An arginine on a helix, beside small and hydrophobic residues in loops and strands, marks this site on an ACT domain-containing protein from Sphingomonas. The binder is an antibody Fv. All structures and binding outcomes here come from computation, not measurement.

Target: MRVTVTGAASTSLLLRVVNLVALHELAFATLAAELADGGMVIRLDLADGAPPAEASLEKLRALVEVATVELTAQTGR

Starting design: VH: QVQLQHSGGGLEQPGGSLRISCAASGFSVSDFVTSWVRQAPGKGLQWVSTIFPVGSITHYADSVRGRFTVSRDTSKNMVYLQMNSLRVEDTALYYCVKLDDTEDFWGQGTLVTVSS VL: DIQMTQSPATLSVSPGETVTLSCRASQSVGSYLAWYRHKAGQAPMILVSGASYRASGAPARFSGSGYGTEFTLTITSLQSEDFAVYYCLQQGIRPRTFGQGTKVEVK

Computed backbone of the complex, before any changes:
């Protein structure tokens, strides 16, 4: 499962997302962030493959700098 | 230097529609988050809507969701607020705001009056 | 929504005085709090962001502090342009919410 967060092009957004991850809301195998087209895109590949709790996604959506949070299945393998 | 020039304010009747505009200079609306903030007469400030450059994603206060639409025109470097189904409580001075990490920049505002 | 409560509602002071304004959040907003000065006939001006970081255009007489639910703005040596309404804004949890304002007026 992959969580994709889009939002403001700011290091504050990245810090806030990492802070939520550090509180064990989202266990991940990889984390990648990139700046593109006036925004930031953060991708989290989840460690155990199970979908994250809905409350965890809603905590991310509640951040003022976040535009969208999407959960997608990782295909293949 | 950042400047935000407002236009389009005025008087409308309840149930009417009005579009207000914000012309940006000193930055591109395709690169920065912008918001509308309003202040009703004798009241405090209220965050109304936000538009993100990424994906052109929009967020709204509950009191305006479904009635107001924020948008942008990147070729003209403009941000718009289309206000439909206007109510008396929408009467306010409306500010366009450019958001940055530690700073923001505000226009001077445009007055929208809704009365019968 | 997070409610922001400012105190006092009105403060009557003389130029040159030092004042402290308070802002309380109904739940923790961490350090994600901003302070604004709103002079009549002008757009609001950001003074402090992140609870304690003075905005680049804000005079040095402004300083902020606080974390979680309790925040203060201190203005040393009040100037004539400081007689205005002050707002705190939480930027931790959507939607962004302002306090009701503190009016600082000349005694």
């Amino acid at each position: 499962m992959r969580v994709t967060v889009t939002g403001a092009a700011s290091t504050s957004l990245l810090l806030r997302v990492v802070n939520l991850v550090a509180l064990h809301e989202l266990a991940f195998a990889t984390l990648a962030a990139e700046l593109a087209d006036g925004g930031m895109v953060i991708r989290l590949d989840l460690a155990d493959g199970a979908p994250p709790a809905e409350a965890s996604l809603e905590k991310l959506r509640a951040l003022v700098e976040v535009a969208t949070v999407e959960l997608t299945a990782q295909t293949g393998r | 230097q950042v400047q935000l020039q407002h236009s389009g304010g005025g008087l409308e009747q309840p149930g009417g529609s009005l579009r207000i505009s914000c012309a940006a200079s000193g930055f591109s609306v395709s690169d920065f988050v912008t918001s509308w903030v309003r202040q009703a007469p004798g009241k405090g400030l209220q965050w109304v809507s936000t538009i993100f450059p990424v994906g052109s994603i929009t967020h709204y206060a509950d009191s305006v969701r479904g009635r107001f639409t924020v948008s942008r025109d990147t070729s003209k470097n403009m941000v718009y607020l289309q206000m439909n189904s206007l109510r008396v409580e929408d009467t306010a001075l409306y500010y366009c705001v450019k958001l940055d990490d530690t700073e923001d920049f505000w226009g001077q505002g445009t007055l929208v009056t809704v009365s019968s | 929504d997070i409610q922001m409560t400012q105190s006092p509602a009105t403060l009557s002071v003389s130029p040159g005085e030092t004042v402290t304004l308070s802002c309380r959040a109904s739940q923790s907003v961490g350090s994600y709090l901003a302070w604004y000065r709103h002079k009549a006939g002008q757009a609001p001006m950001i003074l402090v962001s992140g609870a304690s970081y003075r905005a680049s255009g804000a005079p040095a007489r402004f300083s902020g502090s606080g974390y979680g639910t309790e925040f203060t703005l201190t203005i040393t040596s009040l100037q004539s342009e400081d007689f205005a309404v002050y707002y705190c804004l939480q930027q931790g949890i959507r939607p962004r919410t302002f306090g009701q304002g503190t009016k600082v007026e000349v005694k």

Numbering runs sequentially along each chain. Binder residues are marked heavy or light, and unmarked residues are the target's. The starting design is the first running best.

## Round 1

Could heavy Phe52 to Leu, light Gly92 to Leu and light Arg94 to Ser tighten the predicted hold? Heavy Phe52 rests against Gly7, Glu65, Val66 and Ala67. The backbone of light Gly92 hydrogen-bonds to Arg16, and light Arg94 bonds to the backbones of Arg61 and Ala62.

No, the predicted hold is far looser, with no reliable pose. Losing the broad aromatic ring may matter, but the substitutions cannot be separated.

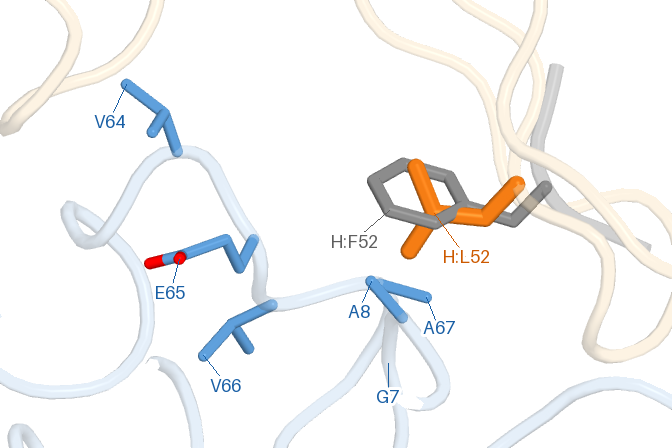
Heavy Phe52 to Leu on the earlier pose near Gly7 and Val66, with the old side chain gray, the new orange and target residues blue. The close-ups each come from a single predicted structure, whose polar contacts are dashed; the text goes by what most predictions agree on, which may be fewer bonds.

## Round 2

What is the verdict on heavy Pro53 to Lys, light Tyr32 to Glu and light Arg94 to Ser? Heavy Pro53 grazes Asp37 and Gly38, light Tyr32 lies against Arg16, and light Arg94 holds the Arg61 and Ala62 backbones.

Strongly detrimental, by prediction. The binder cannot be placed confidently, so contacts offer no explanation. Putting opposite charges near Asp37 and Arg16 does not rescue this combination.

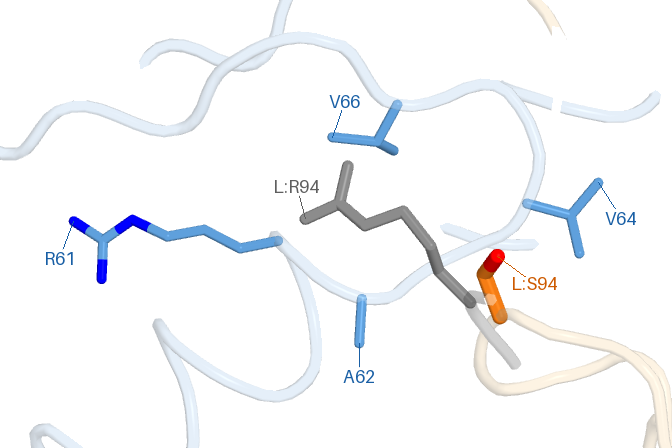
Light Arg94 to Ser beside Arg61 and Ala62.

## Round 3

Are heavy Phe52 to Tyr, light Gln91 to Tyr and light Gly92 to Asp together beneficial, detrimental or neutral? Heavy Phe52 covers Gly7 and Glu65 through Ala67, while both light residues bond to Arg16 through their backbones.

Predicted to be severely detrimental, leaving the pose uncertain. An added hydroxyl on the heavy chain or a bulky ring in light CDR3 could crowd the interface.

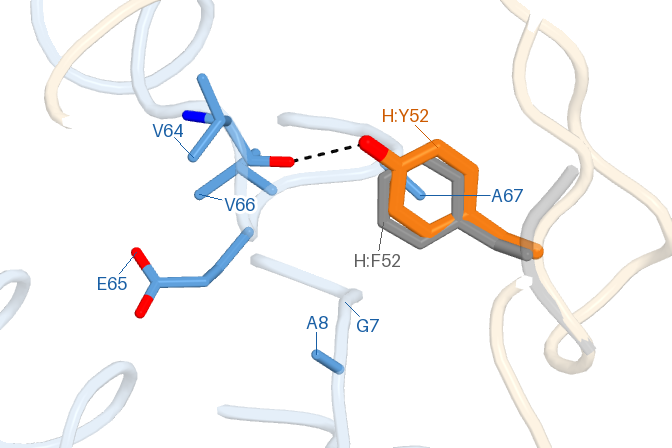
Heavy Phe52 to Tyr near Gly7, Glu65 and Val66.

## Round 4

Might light Gln91 to Phe and light Arg94 to Tyr give a tighter grip? The original residues tie light CDR3 to Arg16 and to the Arg61 and Ala62 backbones, respectively.

No, the modelled grip is much looser, and no dependable pose emerges. The new rings may not fit a loop that lies close enough to bond through its backbone.

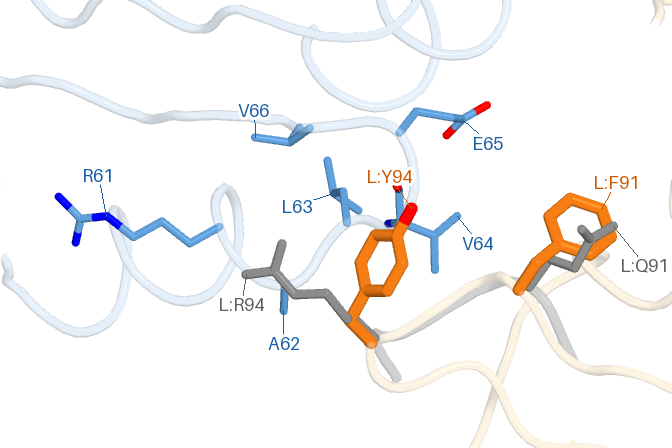
Light Arg94 to Tyr and light Gln91 to Phe on the earlier pose, near Arg61 through Val66.

## Round 5

What verdict fits heavy Pro53 to Leu, heavy His59 to Ile and light Gly92 to Asn? Heavy Pro53 skims Asp37 and Gly38, heavy His59 touches Ala67 and bonds to its backbone, and light Gly92 bonds to Arg16.

Heavily detrimental in the prediction, without a trustworthy pose. Isoleucine cannot make histidine's side-chain hydrogen bond, and replacing proline may loosen heavy CDR2, though neither effect is isolated.

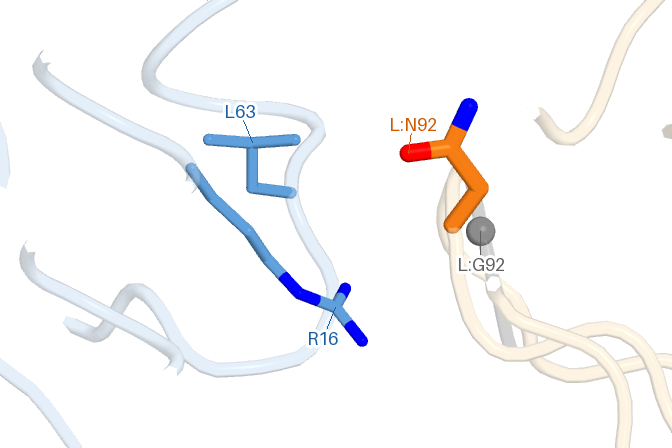
Light Gly92 to Asn near Arg16 and Leu63.

## Round 6

Which label suits heavy Asp31 to Ser with light Tyr32 to Phe: beneficial, detrimental or neutral? Heavy Asp31 only brushes Gly38, and light Tyr32 leans on Arg16.

Neutral, as computed, so neither is kept. Heavy Ser31 bonds to Asp37, and light Phe32 still meets Arg16. Light Gly92 trades its Arg16 bond for one with the Val64 backbone, while heavy His59 loses Ala67. Gains and losses may cancel.

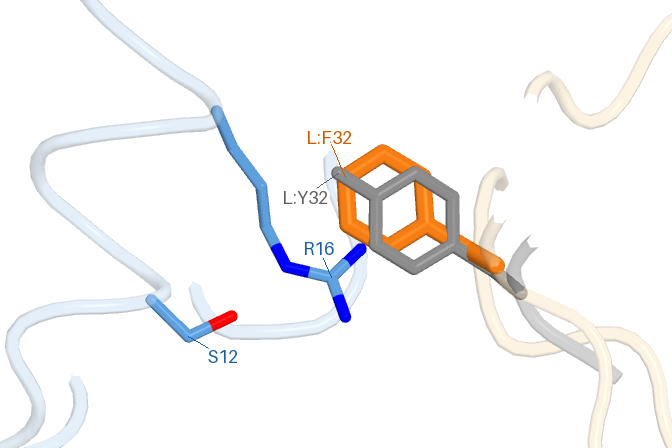
Light Tyr32 to Phe beside Ser12 and Arg16.

## Round 7

Could light Tyr32 to His strengthen the hold? The tyrosine sits against Arg16.

No, the predicted hold stays similar, and tyrosine remains. Histidine keeps the contact and adds a hydrogen bond to Arg16. A ring against the arginine seems sufficient, perhaps because the new bond merely replaces one with water.

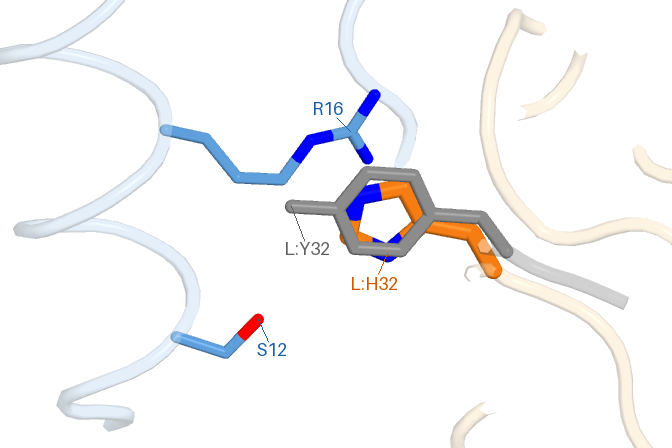
Light Tyr32 to His beside Ser12 and Arg16.

## Round 8

What is the verdict on heavy Asp31 to Tyr and heavy Phe52 to Met? The aspartate hardly reaches Gly38, whereas the phenylalanine spans Gly7 and Glu65 through Ala67.

Predicted to be very detrimental, with the placement unresolved. Flexible methionine may substitute poorly for a flat ring, although the added tyrosine could also be responsible.

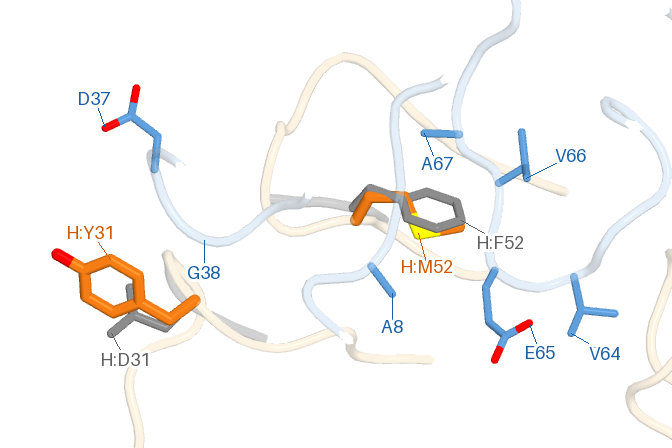
Heavy Phe52 to Met and heavy Asp31 to Tyr on the earlier pose, near Gly38 and Val66.

## Round 9

Is light Gln91 to Asn with light Gly92 to Leu beneficial, detrimental or neutral? Both original backbones bond to Arg16.

Beneficial, by prediction, and this becomes the running best. Light Asn91 keeps its Arg16 bond, light Leu92 instead pairs backbone to backbone with Val64, and light Ile93 now meets Ala62. The substitutions may jointly seat the loop better. Leucine's presence here also suggests it was not the sole problem in round 1.

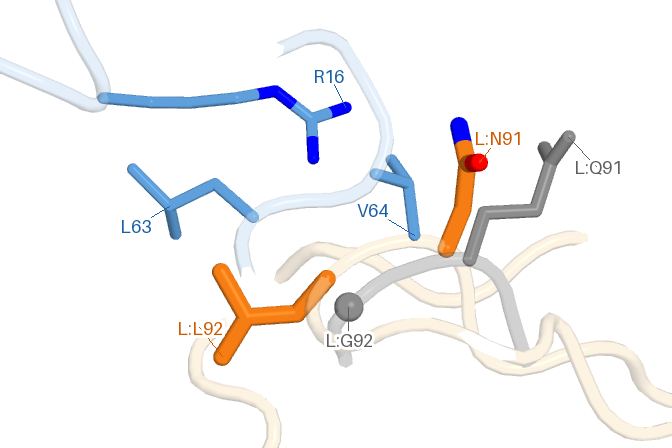
Light Gly92 to Leu and light Gln91 to Asn near Arg16, Leu63 and Val64.

## Round 10

Could heavy Val54 to Ile give a tighter hold? In the running best, the valine nestles against Thr6, Gly7 and Gly39.

Yes, the predicted hold is tighter, and isoleucine is carried forward. It keeps those contacts and adds a backbone-to-backbone hydrogen bond with Asp37. The slightly longer side chain probably fills the space beside the glycines better, positioning the backbone for that bond.

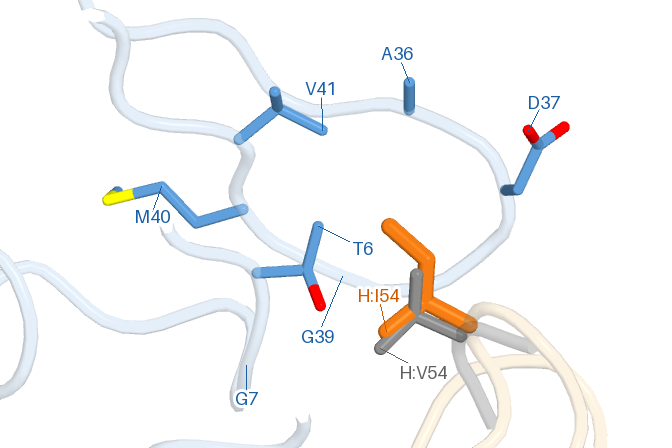
Heavy Val54 to Ile among Thr6, Gly7, Asp37 and Gly39.

## Round 11

What verdict fits heavy Phe52 to Leu with light Arg94 to Val? Heavy Phe52 still covers Gly7 and Glu65 through Ala67. Light Arg94 bonds to the Arg61 and Ala62 backbones and also touches Val64.

Sharply detrimental, as modelled, with no credible pose. Every variant lacking heavy Phe52 has fared this way, suggesting that the ring matters, though each carries other substitutions.

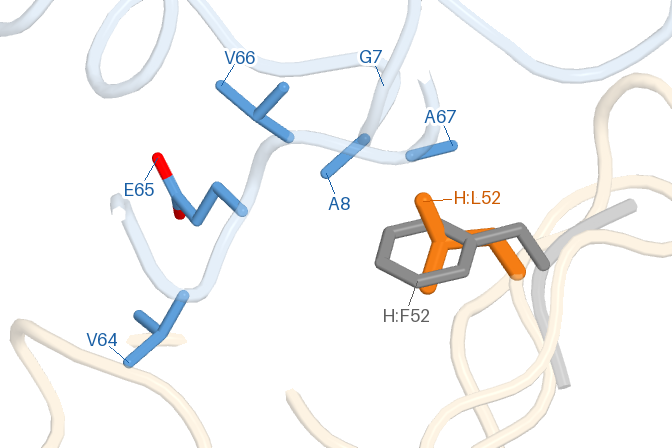
Heavy Phe52 to Leu on the earlier pose near Gly7, Val66 and Ala67.

## Round 12

Are heavy Ile54 to Val and light Ile93 to Leu beneficial, detrimental or neutral? Heavy Ile54 touches Thr6, Gly7 and Gly39 and bonds to Asp37, while light Ile93 rests on Ala62.

Detrimental, by prediction, so both isoleucines stay. Light Leu93 additionally reaches Leu63, but heavy Val54 loses the Asp37 bond. Given round 10, the return to valine is the likelier cause.

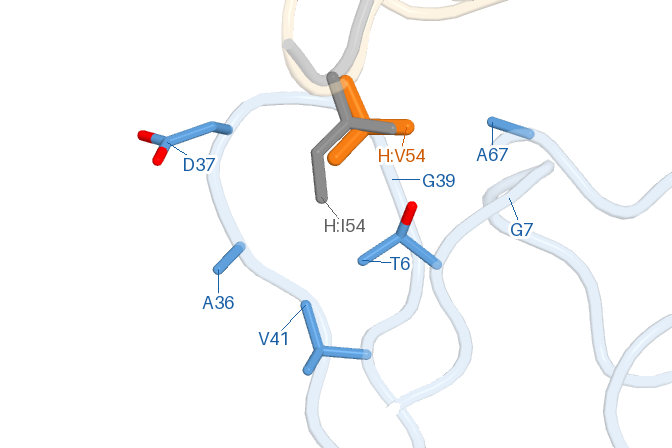
Heavy Ile54 to Val among Thr6, Gly7, Asp37 and Gly39.

## Round 13

Might heavy Asp101 to Ala tighten the grip? This CDR3 aspartate contacts Ser10 and lies near the similarly charged Glu65.

No, the computed grip stays similar, and alanine is not adopted. It only grazes Ser10, Ser12 and Glu65. Relief from repulsion may be offset by lost contact.

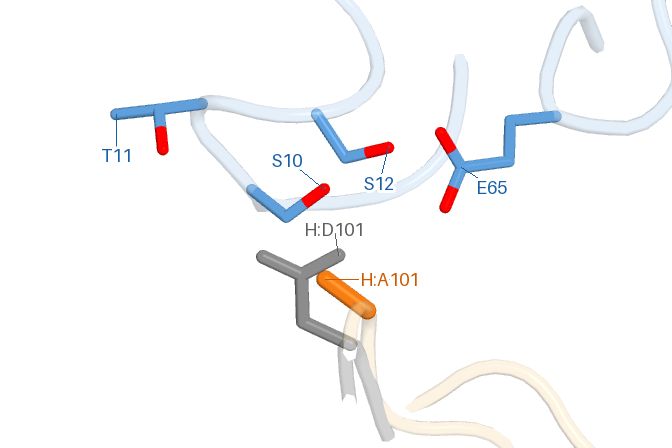
Heavy Asp101 to Ala near Ser10, Ser12 and Glu65.

## Round 14

What is the verdict on heavy Asp101 to Asn? The aspartate again starts against Ser10, close to Glu65.

Neutral in the prediction, leaving the running best unchanged. Asparagine keeps the size without the charge and just brushes Ser10 and Ser12. This position appears to contribute little.

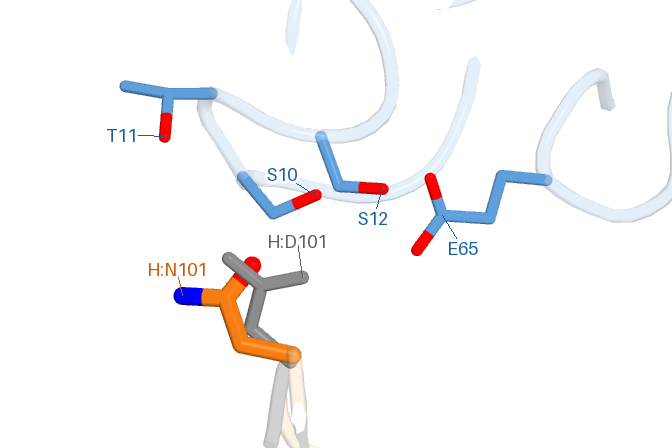
Heavy Asp101 to Asn near Ser10, Ser12 and Glu65.

## Round 15

Which label suits heavy Asp101 to Ser, light Leu92 to Tyr and light Arg94 to Asp: beneficial, detrimental or neutral? Heavy Asp101 meets Ser10, light Leu92 pairs with the Val64 backbone, and light Arg94 engages Arg61, Ala62 and Val64.

Predicted to be beneficial, and all are carried forward. Light Tyr92 keeps the Val64 pairing, regains the backbone bond to Arg16 and lies against Leu63, which light Ile93 now touches too. Light Asp94 retains only the Ala62 backbone pairing, and heavy Ser101 makes faint contact. Better coverage of Leu63 is a plausible reason, but no substitution earns sole credit.

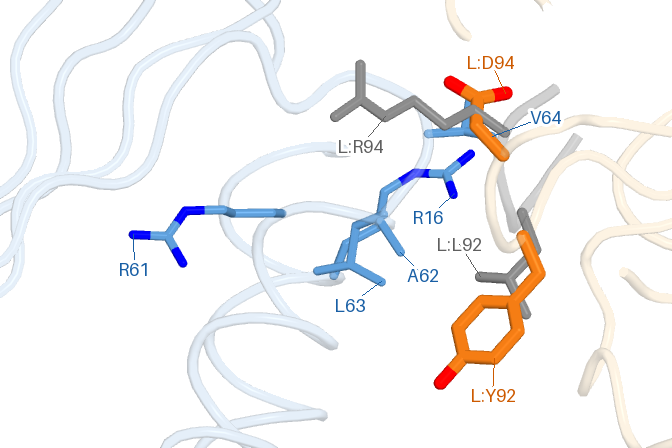
Light Leu92 to Tyr and light Arg94 to Asp near Arg16, Arg61, Ala62 and Leu63.

## Round 16

Could heavy Asp31 to Ser and light Asp94 to Thr give a tighter hold? Heavy Asp31 skims Gly38, and light Asp94 pairs with the Ala62 backbone.

No, the predicted hold is looser, and both are dropped. Heavy Ser31 still skims Gly38, while light Thr94 keeps the pairing and adds another bond to that backbone. The contacts do not explain the decline.

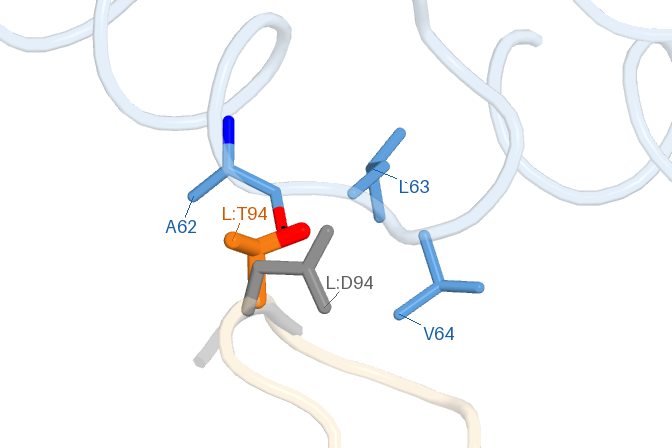
Light Asp94 to Thr beside Ala62, Leu63 and Val64.

## What the target favors

The overall best comes from round 15 and is predicted to bind far better than the start, with a confidently modelled interface. It carries heavy Ile54 and Ser101 with light Asn91, Tyr92 and Asp94.

Final design: VH: QVQLQHSGGGLEQPGGSLRISCAASGFSVSDFVTSWVRQAPGKGLQWVSTIFPIGSITHYADSVRGRFTVSRDTSKNMVYLQMNSLRVEDTALYYCVKLDSTEDFWGQGTLVTVSS VL: DIQMTQSPATLSVSPGETVTLSCRASQSVGSYLAWYRHKAGQAPMILVSGASYRASGAPARFSGSGYGTEFTLTITSLQSEDFAVYYCLQNYIDPRTFGQGTKVEVK

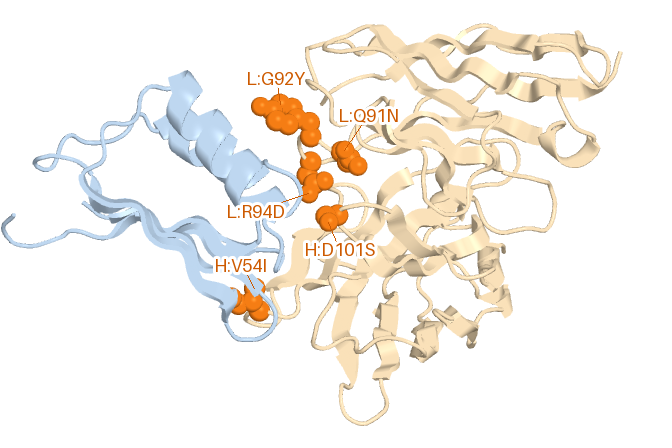
The final complex, with the target pale blue, the binder pale orange and changed side chains as orange spheres.

On the heavy chain, the predictions favor a largely hydrophobic CDR2: heavy Phe52 across Gly7 and Glu65 through Ala67, and isoleucine over valine at heavy 54. Heavy Pro53, Ile57 and His59 complete this patch, though none is tested alone. Heavy 101 tolerates small, uncharged side chains.

On the light chain, they favor a ring at light 32 against Arg16, and a CDR3 whose backbone bonds to Arg16, Ala62 and Val64. The preferred combination has compact, polar light Asn91, aromatic light Tyr92 and hydrophobic light Ile93 over Leu63, and acidic light Asp94.

Replacing heavy Phe52 or Pro53, or putting a ring at light 91, appears only in combinations predicted to be far worse and is best avoided. An extra hydrogen bond alone does not assure a better prediction.